Reading a minibinder against a DUF7344 domain, one design at a time

The target is a DUF7344 domain-containing protein from Halobacteria, and the sequence used here may be only one domain of it. The site is formed by two mostly helical stretches, Leu4 to Arg17 with nearby Tyr21, and Pro93 to Glu106, plus the loop residues Ser107 and Asp110. Greasy residues such as Leu4, Phe8, Phe98, Ile101 and Leu105 share this surface with charged ones such as Lys5, Glu12, Glu14 and Arg17.

Target sequence: MVALKTVFELLENERRRYALYYLYERDGPVPIEDVVETVERWETDGDGRVLDDGSFEEIALELQHRHLPRSAEVEFVQYDPSQNVVQINGSPPEFDAFVTIAKLLESPDD

The binder is a 65-residue minibinder with three helices. Helix 1 lies mainly against the target's 93–106 stretch, while helix 3 reaches both stretches.

Starting design: MKKKKKNEEEKLEIEEEIVDQLLENGLFNEEEVDELEKLPTSSDSFFYRFLKRFIKYLKKKLKEQ

Structure prediction before any mutation:
């Protein structure tokens, strides 16, 4: 069980939210590079065309230093920076509900 | 990954089913929804609309019980 406030706080930031959308649909540890690639793709689709050679690296740094550590404060997000993997495992129904609804309404994926 | 887009009516039905399951299982209450109102203003326009929408929607569902 997790408080609704916590669930909404996890979804507040677009980059963090996109990472969580992707992780939610994967089983087991996900390489951070795959998360970054997906987030980069979804951000560029949302902005039309925002292509910068440095955007992958910028997203990777922000995920690794802000969003993944913040997300891992909940027990159902496990971030291992030494192995460069992250996963969602054992998410509670409150998170399942609102991550699913948020992704459905925002539709960043193609 | 899912490639199909759903029409708006279908999305609303899915949303309602998910929220109804949470309510039936006692997984949110009025105090928790009130705590959502205390969240700071977001500069993310999707999240701002999402938060405001669900504060109203969840309050409505709690009153229908």
């Amino acid at each position: 069980m997790v408080a609704l406030k916590t669930v909404f706080e996890l979804l507040e930031n677009e980059r963090r939210r996109y990472a969580l959308y992707y992780l939610y649909e994967r089983d087991g540890p996900v390489p951070i590079e795959d998360v970054v690639e997906t987030v980069e793709r979804w951000e560029t689709d949302g902005d039309g065309r925002v292509l910068d050679d440095g955007s992958f690296e910028e997203i990777a740094l922000e995920l690794q230093h802000r969003h993944l550590p913040r997300s891992a404060e909940v027990e159902f997000v496990q971030y291992d920076p030494s192995q460069n993997v992250v996963q969602i495992n054992g998410s509670p129904p409150e998170f399942d509900a609102f991550v699913t609804i948020a992704k459905l309404l925002e539709s960043p994926d193609d | 990954m899912k490639k199909k887009k759903k029409n708006e009516e279908e999305k609303l039905e899915i949303e309602e089913e998910i929220v109804d399951q949470l309510l039936e299982n006692g997984l949110f209450n009025e105090e928790e929804v009130d705590e959502l109102e205390k969240l700071p203003t977001s500069s993310d326009s999707f999240f701002y609309r999402f938060l405001k929408r669900f504060i109203k929607y969840l309050k409505k569902k709690l009153k229908e019980q």

Every structure and every outcome below is computed from predicted complexes and judged at the interface; nothing has been measured. Each design is compared with the current lead, which at first is the starting design.

1. Would you expect F54S, in helix 3, to destabilise the binder–target complex? No, the complex is predicted to be more stable. Phe54 packs on the target's Phe8, Phe98 and Ile101, while Ser54 keeps only Phe8. Nearby, the binder's Phe50 picks up Phe98, and Asp44 no longer sits close to the like-charged Glu14 of the target. Perhaps a small side chain is enough here because Phe50 covers part of what is given up. F54S is carried forward in the new lead.

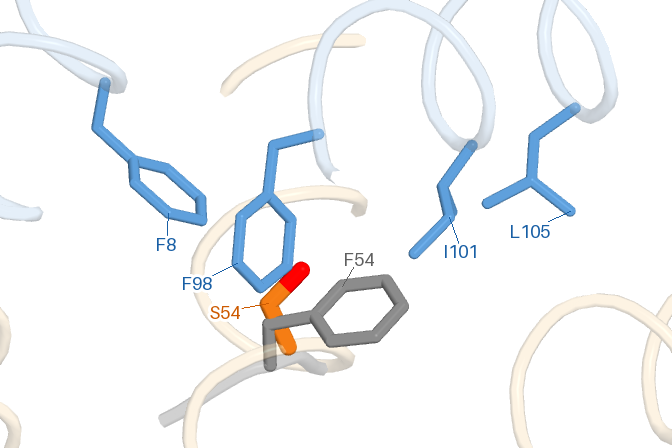
Close-up of F54S with the target's Phe8, Phe98, Ile101 and Leu105; the old side chain is gray, the new one orange and the target's residues blue. Dashes in these pictures mark polar contacts in a single prediction; a bond that most other predictions lack is treated as absent in the text.

2. Does F28W, in the loop after helix 1, weaken the interaction between the binder and the target? Yes, the interaction is predicted to weaken. Both Phe28 and Trp28 pack on the target's Leu4, so the direct contact survives. The changes are in helix 1, where Ile14 loses Leu104, Ile18 loses Ala97 and Leu22 loses Phe98, against new contacts from Val19 and Leu23. The larger Trp may be harder to accommodate. The current lead stays as it was.

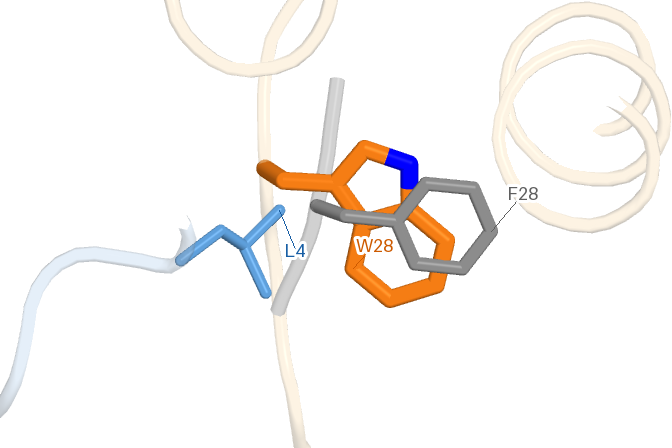
Close-up of F28W with the target's Leu4.

3. What binding outcome is expected of K11R, in helix 1, relative to the current lead? It is likely impaired. Lys11 hydrogen-bonds to the backbone of the target's Leu104 and packs on Leu104 and Leu105. Arg11 keeps the hydrogen bond and Leu104, loses Leu105 and gains a hydrogen bond to Ser107. Elsewhere, Asp44 loses its hydrogen bond to the backbone of Glu14, and Arg53 its packing on Leu105. Charge is unchanged, so the bulkier Arg group may be what disturbs the fit. The lead is unchanged.

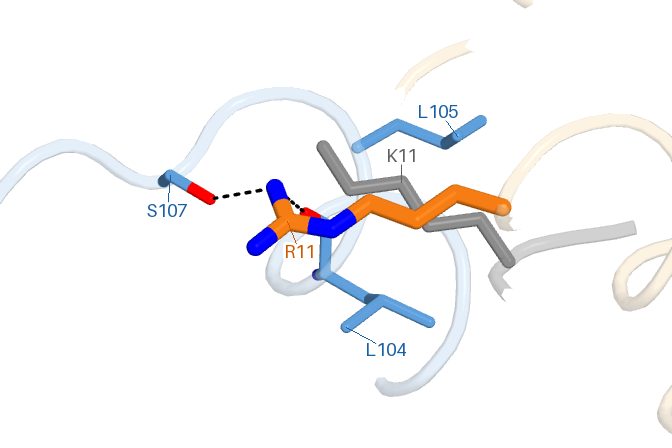
Close-up of K11R with the target's Leu104, Leu105 and Ser107.

4. Could L36V, L39I, F50M and S54F together cost the binder some of its grip on the target? Yes, the grip is predicted to loosen greatly. Val36 keeps the contacts of Leu36 with the target's Leu4, Lys5 and Phe8, and Ile39 adds Phe8 to Lys5 and Glu9. Phe54 regains Phe98. Met50, however, drops the Phe98 and Ile101 contacts of Phe50, and Leu58 loses Phe98. The shorter reach at position 50 is a possible cause, but four mutations arrive together and none can be blamed alone. The lead stands.

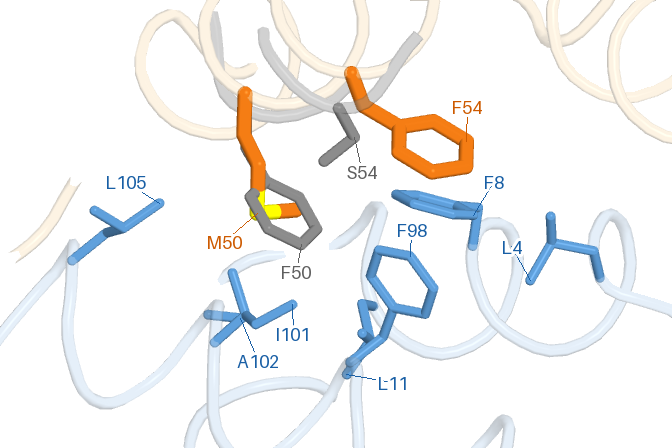
Close-up of F50M and S54F with the target's Leu4, Phe8, Leu11, Phe98, Ile101, Ala102 and Leu105.

5. Following F50M alone, in helix 3, how does the binder compare with the current lead? It is predicted to bind far worse. Phe50 packs on the target's Phe8, Phe98, Ile101, Ala102 and Leu105, whereas Met50 keeps only Phe8 and Ala102. Leu58 also loses Phe98, and Asp44 its hydrogen bond to the backbone of Glu14. In this background, the flexible, non-aromatic Met probably fails to replace the broad contact of the Phe ring. The lead does not change.

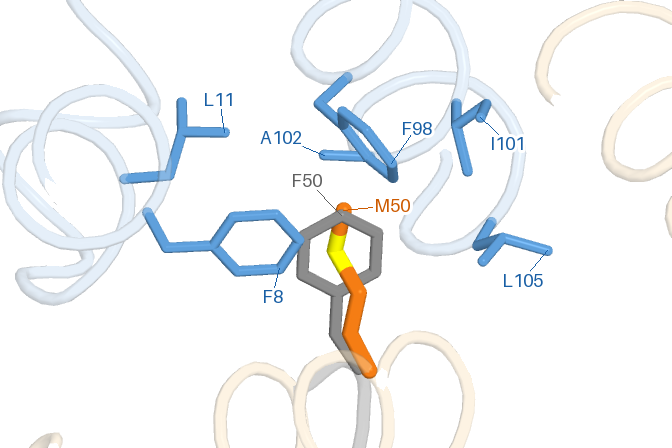
Close-up of F50M with the target's Phe8, Leu11, Phe98, Ile101, Ala102 and Leu105.

6. Would you expect E15D, F28W, F46A and F47Y, made together, to destabilise the complex? Yes, strongly, according to the prediction. In the lead, Glu15 packs on the target's Ile101, Phe28 on Leu4, Phe46 on Arg17, Ala102, Leu105 and Glu106, and Phe47 on Phe8, Leu11 and Glu12. The model finds no reliable placement for the new design, so its contacts cannot be read. F46A removes a large hydrophobic ring, a plausible contributor, but the group does not isolate it. The lead is kept.

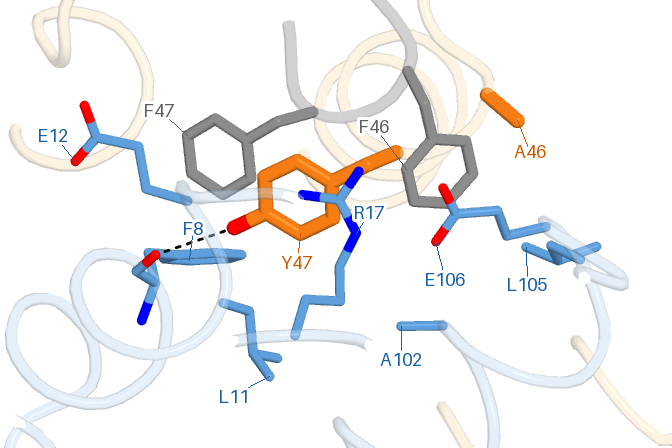
Close-up of F47Y and F46A with the target's Phe8, Leu11, Glu12, Arg17, Ala102, Leu105 and Glu106.

7. Does L22W, in helix 1, weaken the interaction between the binder and the target? Yes, and by a large predicted margin. Leu22 packs on the target's Pro93, Ala97 and Phe98. With Trp22 the predicted placement is too uncertain to show what replaces those contacts. Both side chains are hydrophobic, so size is the likelier problem: the wide Trp may not fit where Leu does. The lead remains in place.

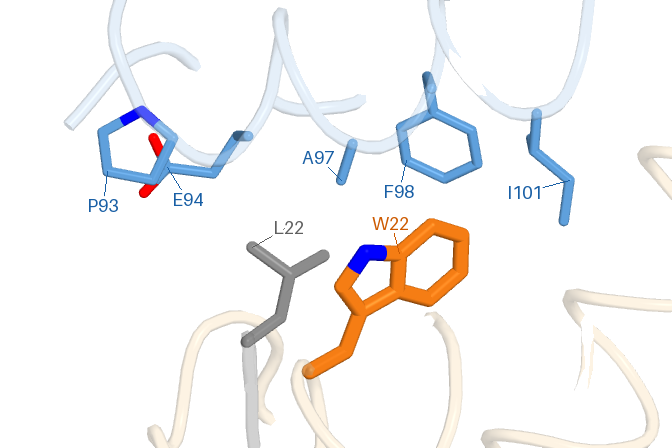
Close-up of L22W with the target's Pro93, Glu94, Ala97, Phe98 and Ile101.

8. What outcome is expected of K11L, E15M, L36M and L58G relative to the current lead? Binding is likely much impaired. Leu11 keeps the target's Leu105 but loses Leu104 and the hydrogen bond to its backbone. Met15 no longer holds Ile101, Met36 drops Lys5 while keeping Leu4 and Phe8, and Gly58 loses Phe98. K11L removes a charged, hydrogen-bonding group and L58G a whole side chain; either could matter, but the design cannot separate them. The lead carries on unaltered.

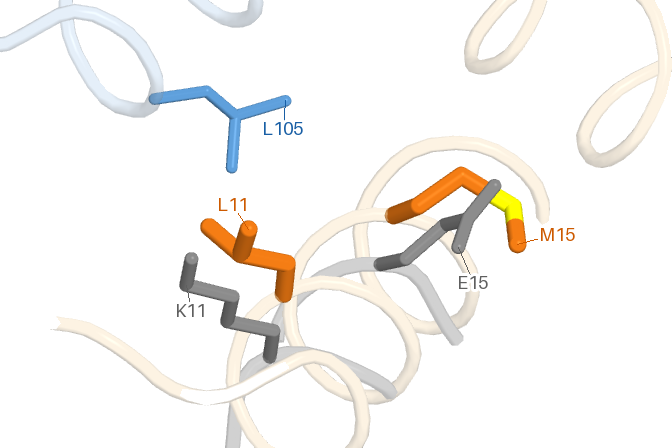
Close-up of K11L and E15M with the target's Leu105, the old binder laid onto the new pose.

9. Could E32M, in helix 2, cost the binder some of its grip on the target? Yes, the grip is predicted to loosen. Glu32 only grazes the target's Ala3 and Leu4, and Met32 only grazes Leu4. Away from the mutation, Leu27 loses its packing on Glu94. These small shifts do not really explain the result, though they show that adding a hydrophobic side chain at the rim brings no new contact. The lead holds.

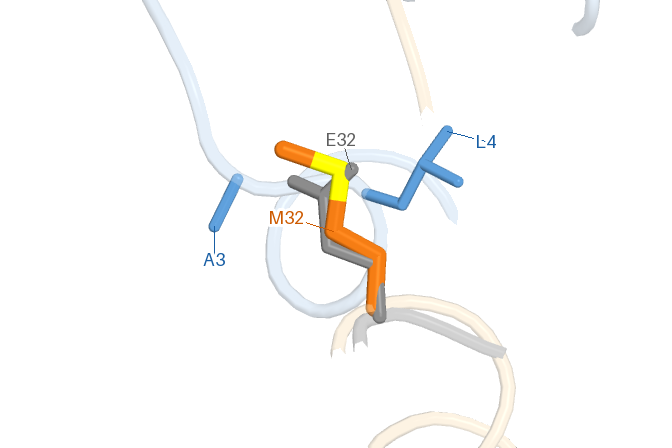
Close-up of E32M with the target's Ala3 and Leu4.

10. Following K11L, E15F, I18L and L22A, how does the binder compare with the current lead? It is predicted to bind far worse. Leu11 keeps its packing on the target's Leu104 and Leu105 but loses the hydrogen bond, and Phe15 still packs on Ile101. Leu18 keeps Ile101 but gives up Ala97 and Thr100, and Ala22 loses Pro93, Ala97 and Phe98. The small Ala probably leaves that patch uncovered, though its share of the loss is unknown. The lead is retained.

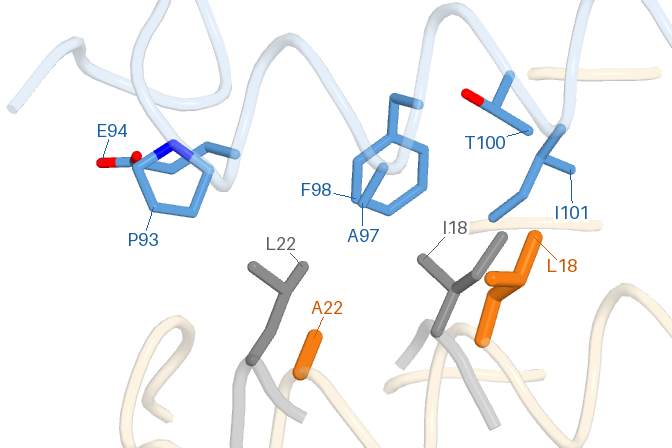
Close-up of I18L and L22A with the target's Pro93, Glu94, Ala97, Phe98, Thr100 and Ile101.

11. Would you expect M1N, K2P, L12Y and F50M together to destabilise the complex? No, the complex is predicted to be more stable. Positions 1 and 2 touch nothing steadily before or after. Leu12 has no steady contact either, but Tyr12 packs on the target's Leu105. Met50 keeps Phe8 and Ala102 while losing Phe98, Ile101 and Leu105, and Glu35 gains a salt bridge with Lys5. Tyr12 may make up for some of the Leu105 contact lost at position 50, but the mutations are not separated. All four are carried forward, alongside F54S, in the new lead.

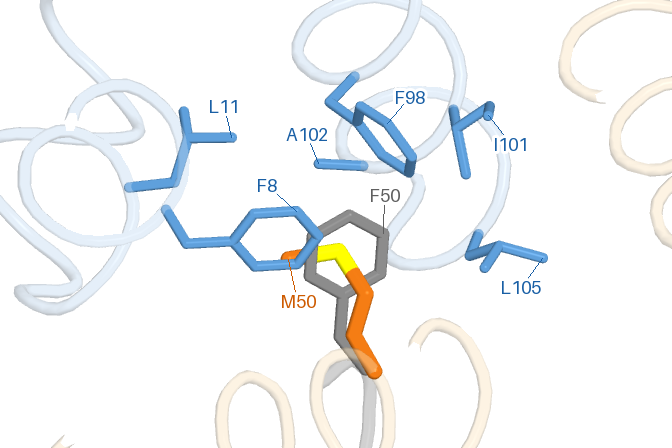
Close-up of F50M with the target's Phe8, Leu11, Phe98, Ile101, Ala102 and Leu105.

12. Do K11E, E15M, S42A and F47Y together weaken the interaction between the binder and the target? Yes, the predicted weakening is large. In the current lead, Lys11 packs on the target's Leu104 and hydrogen-bonds to its backbone and to Ser107; Glu15 packs on Ile101; Ser42 hydrogen-bonds to Glu12; and Phe47 packs on Phe8, Leu11 and Glu12. No trustworthy placement emerges for the new design. Reversing the charge at position 11 may hurt, but no single mutation can be held responsible. The lead is untouched.

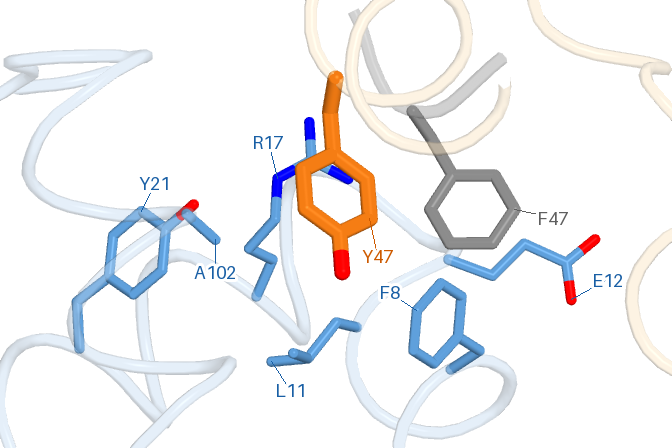
Close-up of F47Y with the target's Phe8, Leu11, Glu12, Arg17, Tyr21 and Ala102.

13. What is the expected outcome of K11R relative to this lead? Binding is likely much impaired. Arg11 keeps its packing on the target's Leu104 and the hydrogen bond to Ser107, and gains a salt bridge with Asp110, but loses the hydrogen bond to the backbone of Leu104. Glu35 loses its salt bridge with Lys5, and Asp44 trades its hydrogen bond to the backbone of Glu14 for a like-charge clash with that residue. The new salt bridge apparently does not repay these losses. The lead is not replaced.

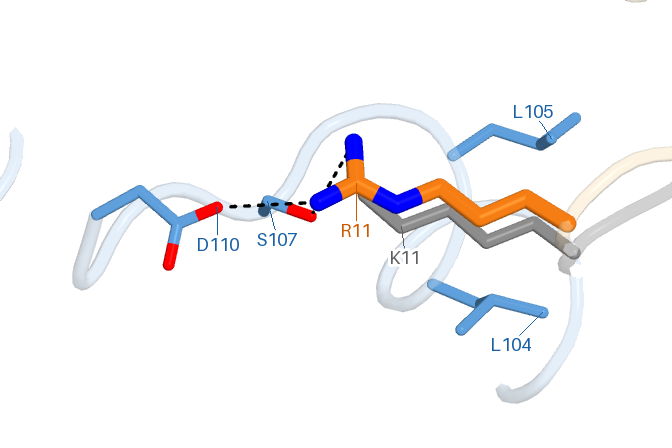
Close-up of K11R with the target's Leu104, Leu105, Ser107 and Asp110.

14. Could F46L, in helix 3, cost the binder some of its grip on the target? Yes, much of it, by the prediction. Phe46 packs on the target's Arg17, Ala102, Leu105 and Glu106; Leu46 holds none of them steadily. Phe47 gains Arg17 and Met50 gains Leu105, but the hydrogen bonds from Lys11 to the backbone of Leu104 and from Ser42 to Glu12 disappear, as does the Glu35–Lys5 salt bridge. Leu is probably too small to span what the Phe ring covers. The lead survives.

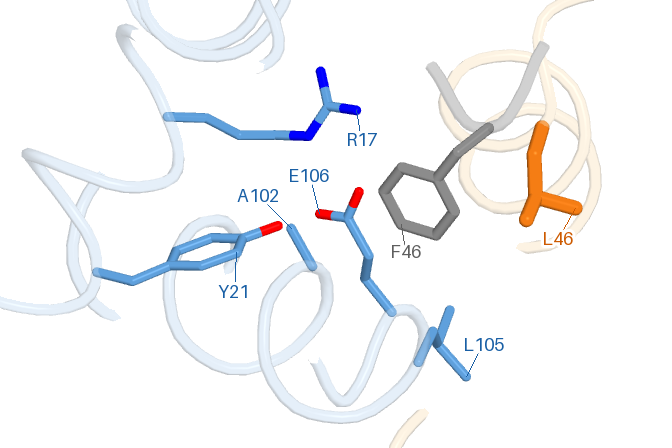
Close-up of F46L with the target's Arg17, Tyr21, Ala102, Leu105 and Glu106.

15. Following K11R, E37D, S43D and S54T, how does the binder compare with the current lead? It is predicted to bind worse. Arg11 again gains the target's Asp110 and loses the hydrogen bond to the backbone of Leu104. Positions 37 and 43 have no steady contact before or after, and Thr54 adds Phe98 to Phe8. Leu27 loses Pro93 and Glu94, and Glu35 its salt bridge with Lys5. K11R probably contributes, since it also lowers the prediction alone. The lead stays put.

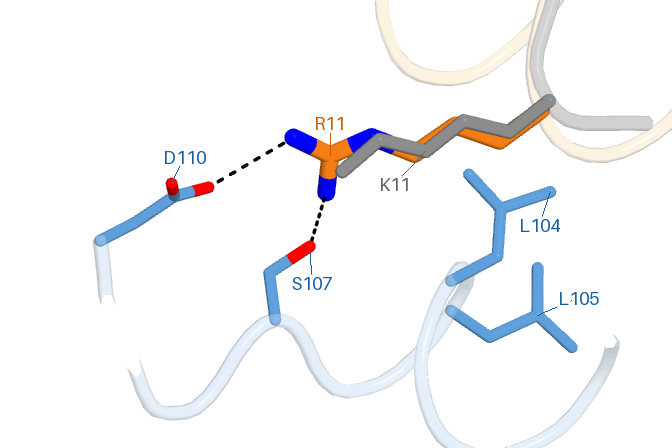
Close-up of K11R with the target's Leu104, Leu105, Ser107 and Asp110.

16. Would you expect F28V, L36Y, D44W and M50F together to destabilise the complex? Yes, severely, in the model. In the lead, Phe28 packs on the target's Leu4, Leu36 on Leu4, Lys5 and Phe8, and Met50 on Phe8 and Ala102. Asp44 hydrogen-bonds to the backbone of Glu14 and forms a salt bridge with Arg17. The new design has no dependable placement. D44W removes the charge that pairs with Arg17, a likely but unisolated cost. The lead is preserved.

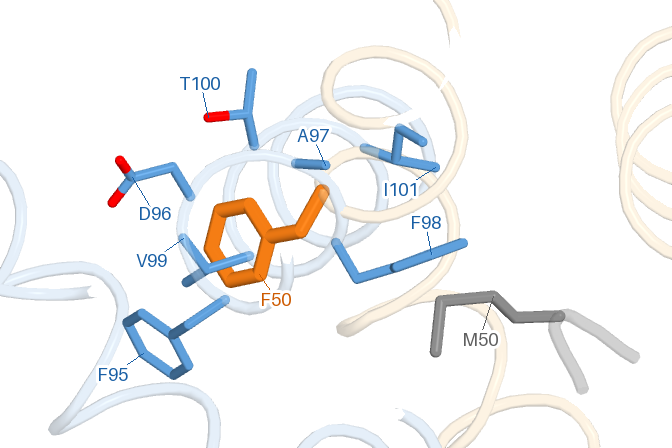
Close-up of M50F with the target's Phe95, Asp96, Ala97, Phe98, Val99, Thr100 and Ile101, the variant laid onto the earlier design's pose.

17. Do E15D, E32D, L36A and F46M together weaken the interaction between the binder and the target? Yes, a large weakening is predicted. The lead's Glu15 packs on the target's Ile101, Glu32 grazes Ala3 and Leu4, Leu36 covers Leu4, Lys5 and Phe8, and Phe46 covers Arg17, Ala102, Leu105 and Glu106. The new placement is too uncertain to interpret. Losing hydrophobic bulk at position 36 and the ring at position 46 may both matter, but their shares are unknown. The lead does not move.

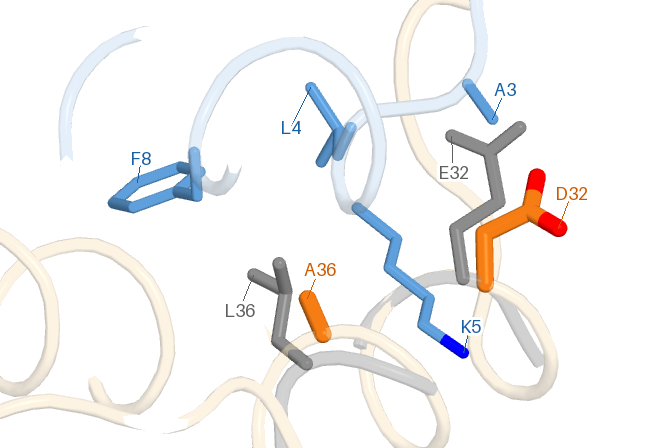
Close-up of L36A and E32D with the target's Ala3, Leu4, Lys5 and Phe8, the variant laid onto the earlier design's pose.

The overall best is therefore the design from paragraph 11, which carries F54S, M1N, K2P, L12Y and F50M and is predicted to bind better than the starting design.

Final design: NPKKKKNEEEKYEIEEEIVDQLLENGLFNEEEVDELEKLPTSSDSFFYRMLKRSIKYLKKKLKEQ

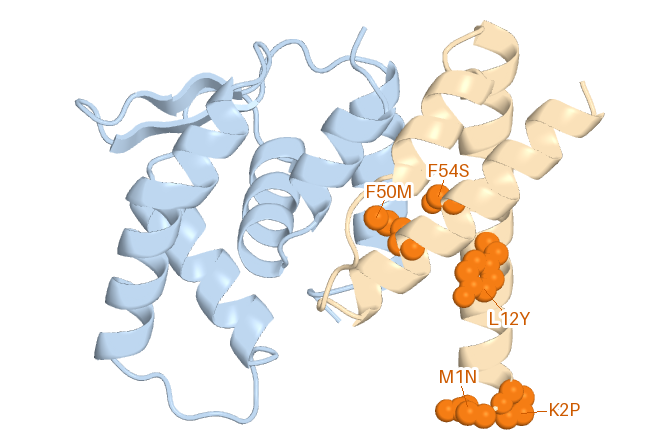
The whole final complex, with the target pale blue, the binder pale orange and the side chains that differ from the start as orange spheres.

What does this target want from a binder? The predictions favor hydrophobic side chains of the right size. Phe46 is the clearest case: Leu alone costs a great deal, and Ala and Met appear only in groups that fare badly. Leu22 suits the Pro93, Ala97 and Phe98 patch, where Trp alone is much worse and Ala does poorly in company. Phe28 is favored over Trp against Leu4.

Polar positions need equal care. Lys11 is favored over Arg in both leads, so matching the charge is not enough. Glu32 is favored over Met, though its contacts do not say why. Asp44, facing Arg17 and the backbone of Glu14, looks worth keeping, but it is tested only within a group.

Some lessons depend on context. Ser54 is favored over Phe in the starting design, so more contact is not always better. Met50 is costly alone yet acceptable beside M1N, K2P and L12Y, with Tyr12 on Leu105 a possible but unproven reason. Glu15, Leu36 and Phe47 change only within groups that lose, so their own needs remain open. The predictions advise against oversized rings at positions 22 and 28, loss of the ring at 46, and trading Lys11 for a new salt bridge.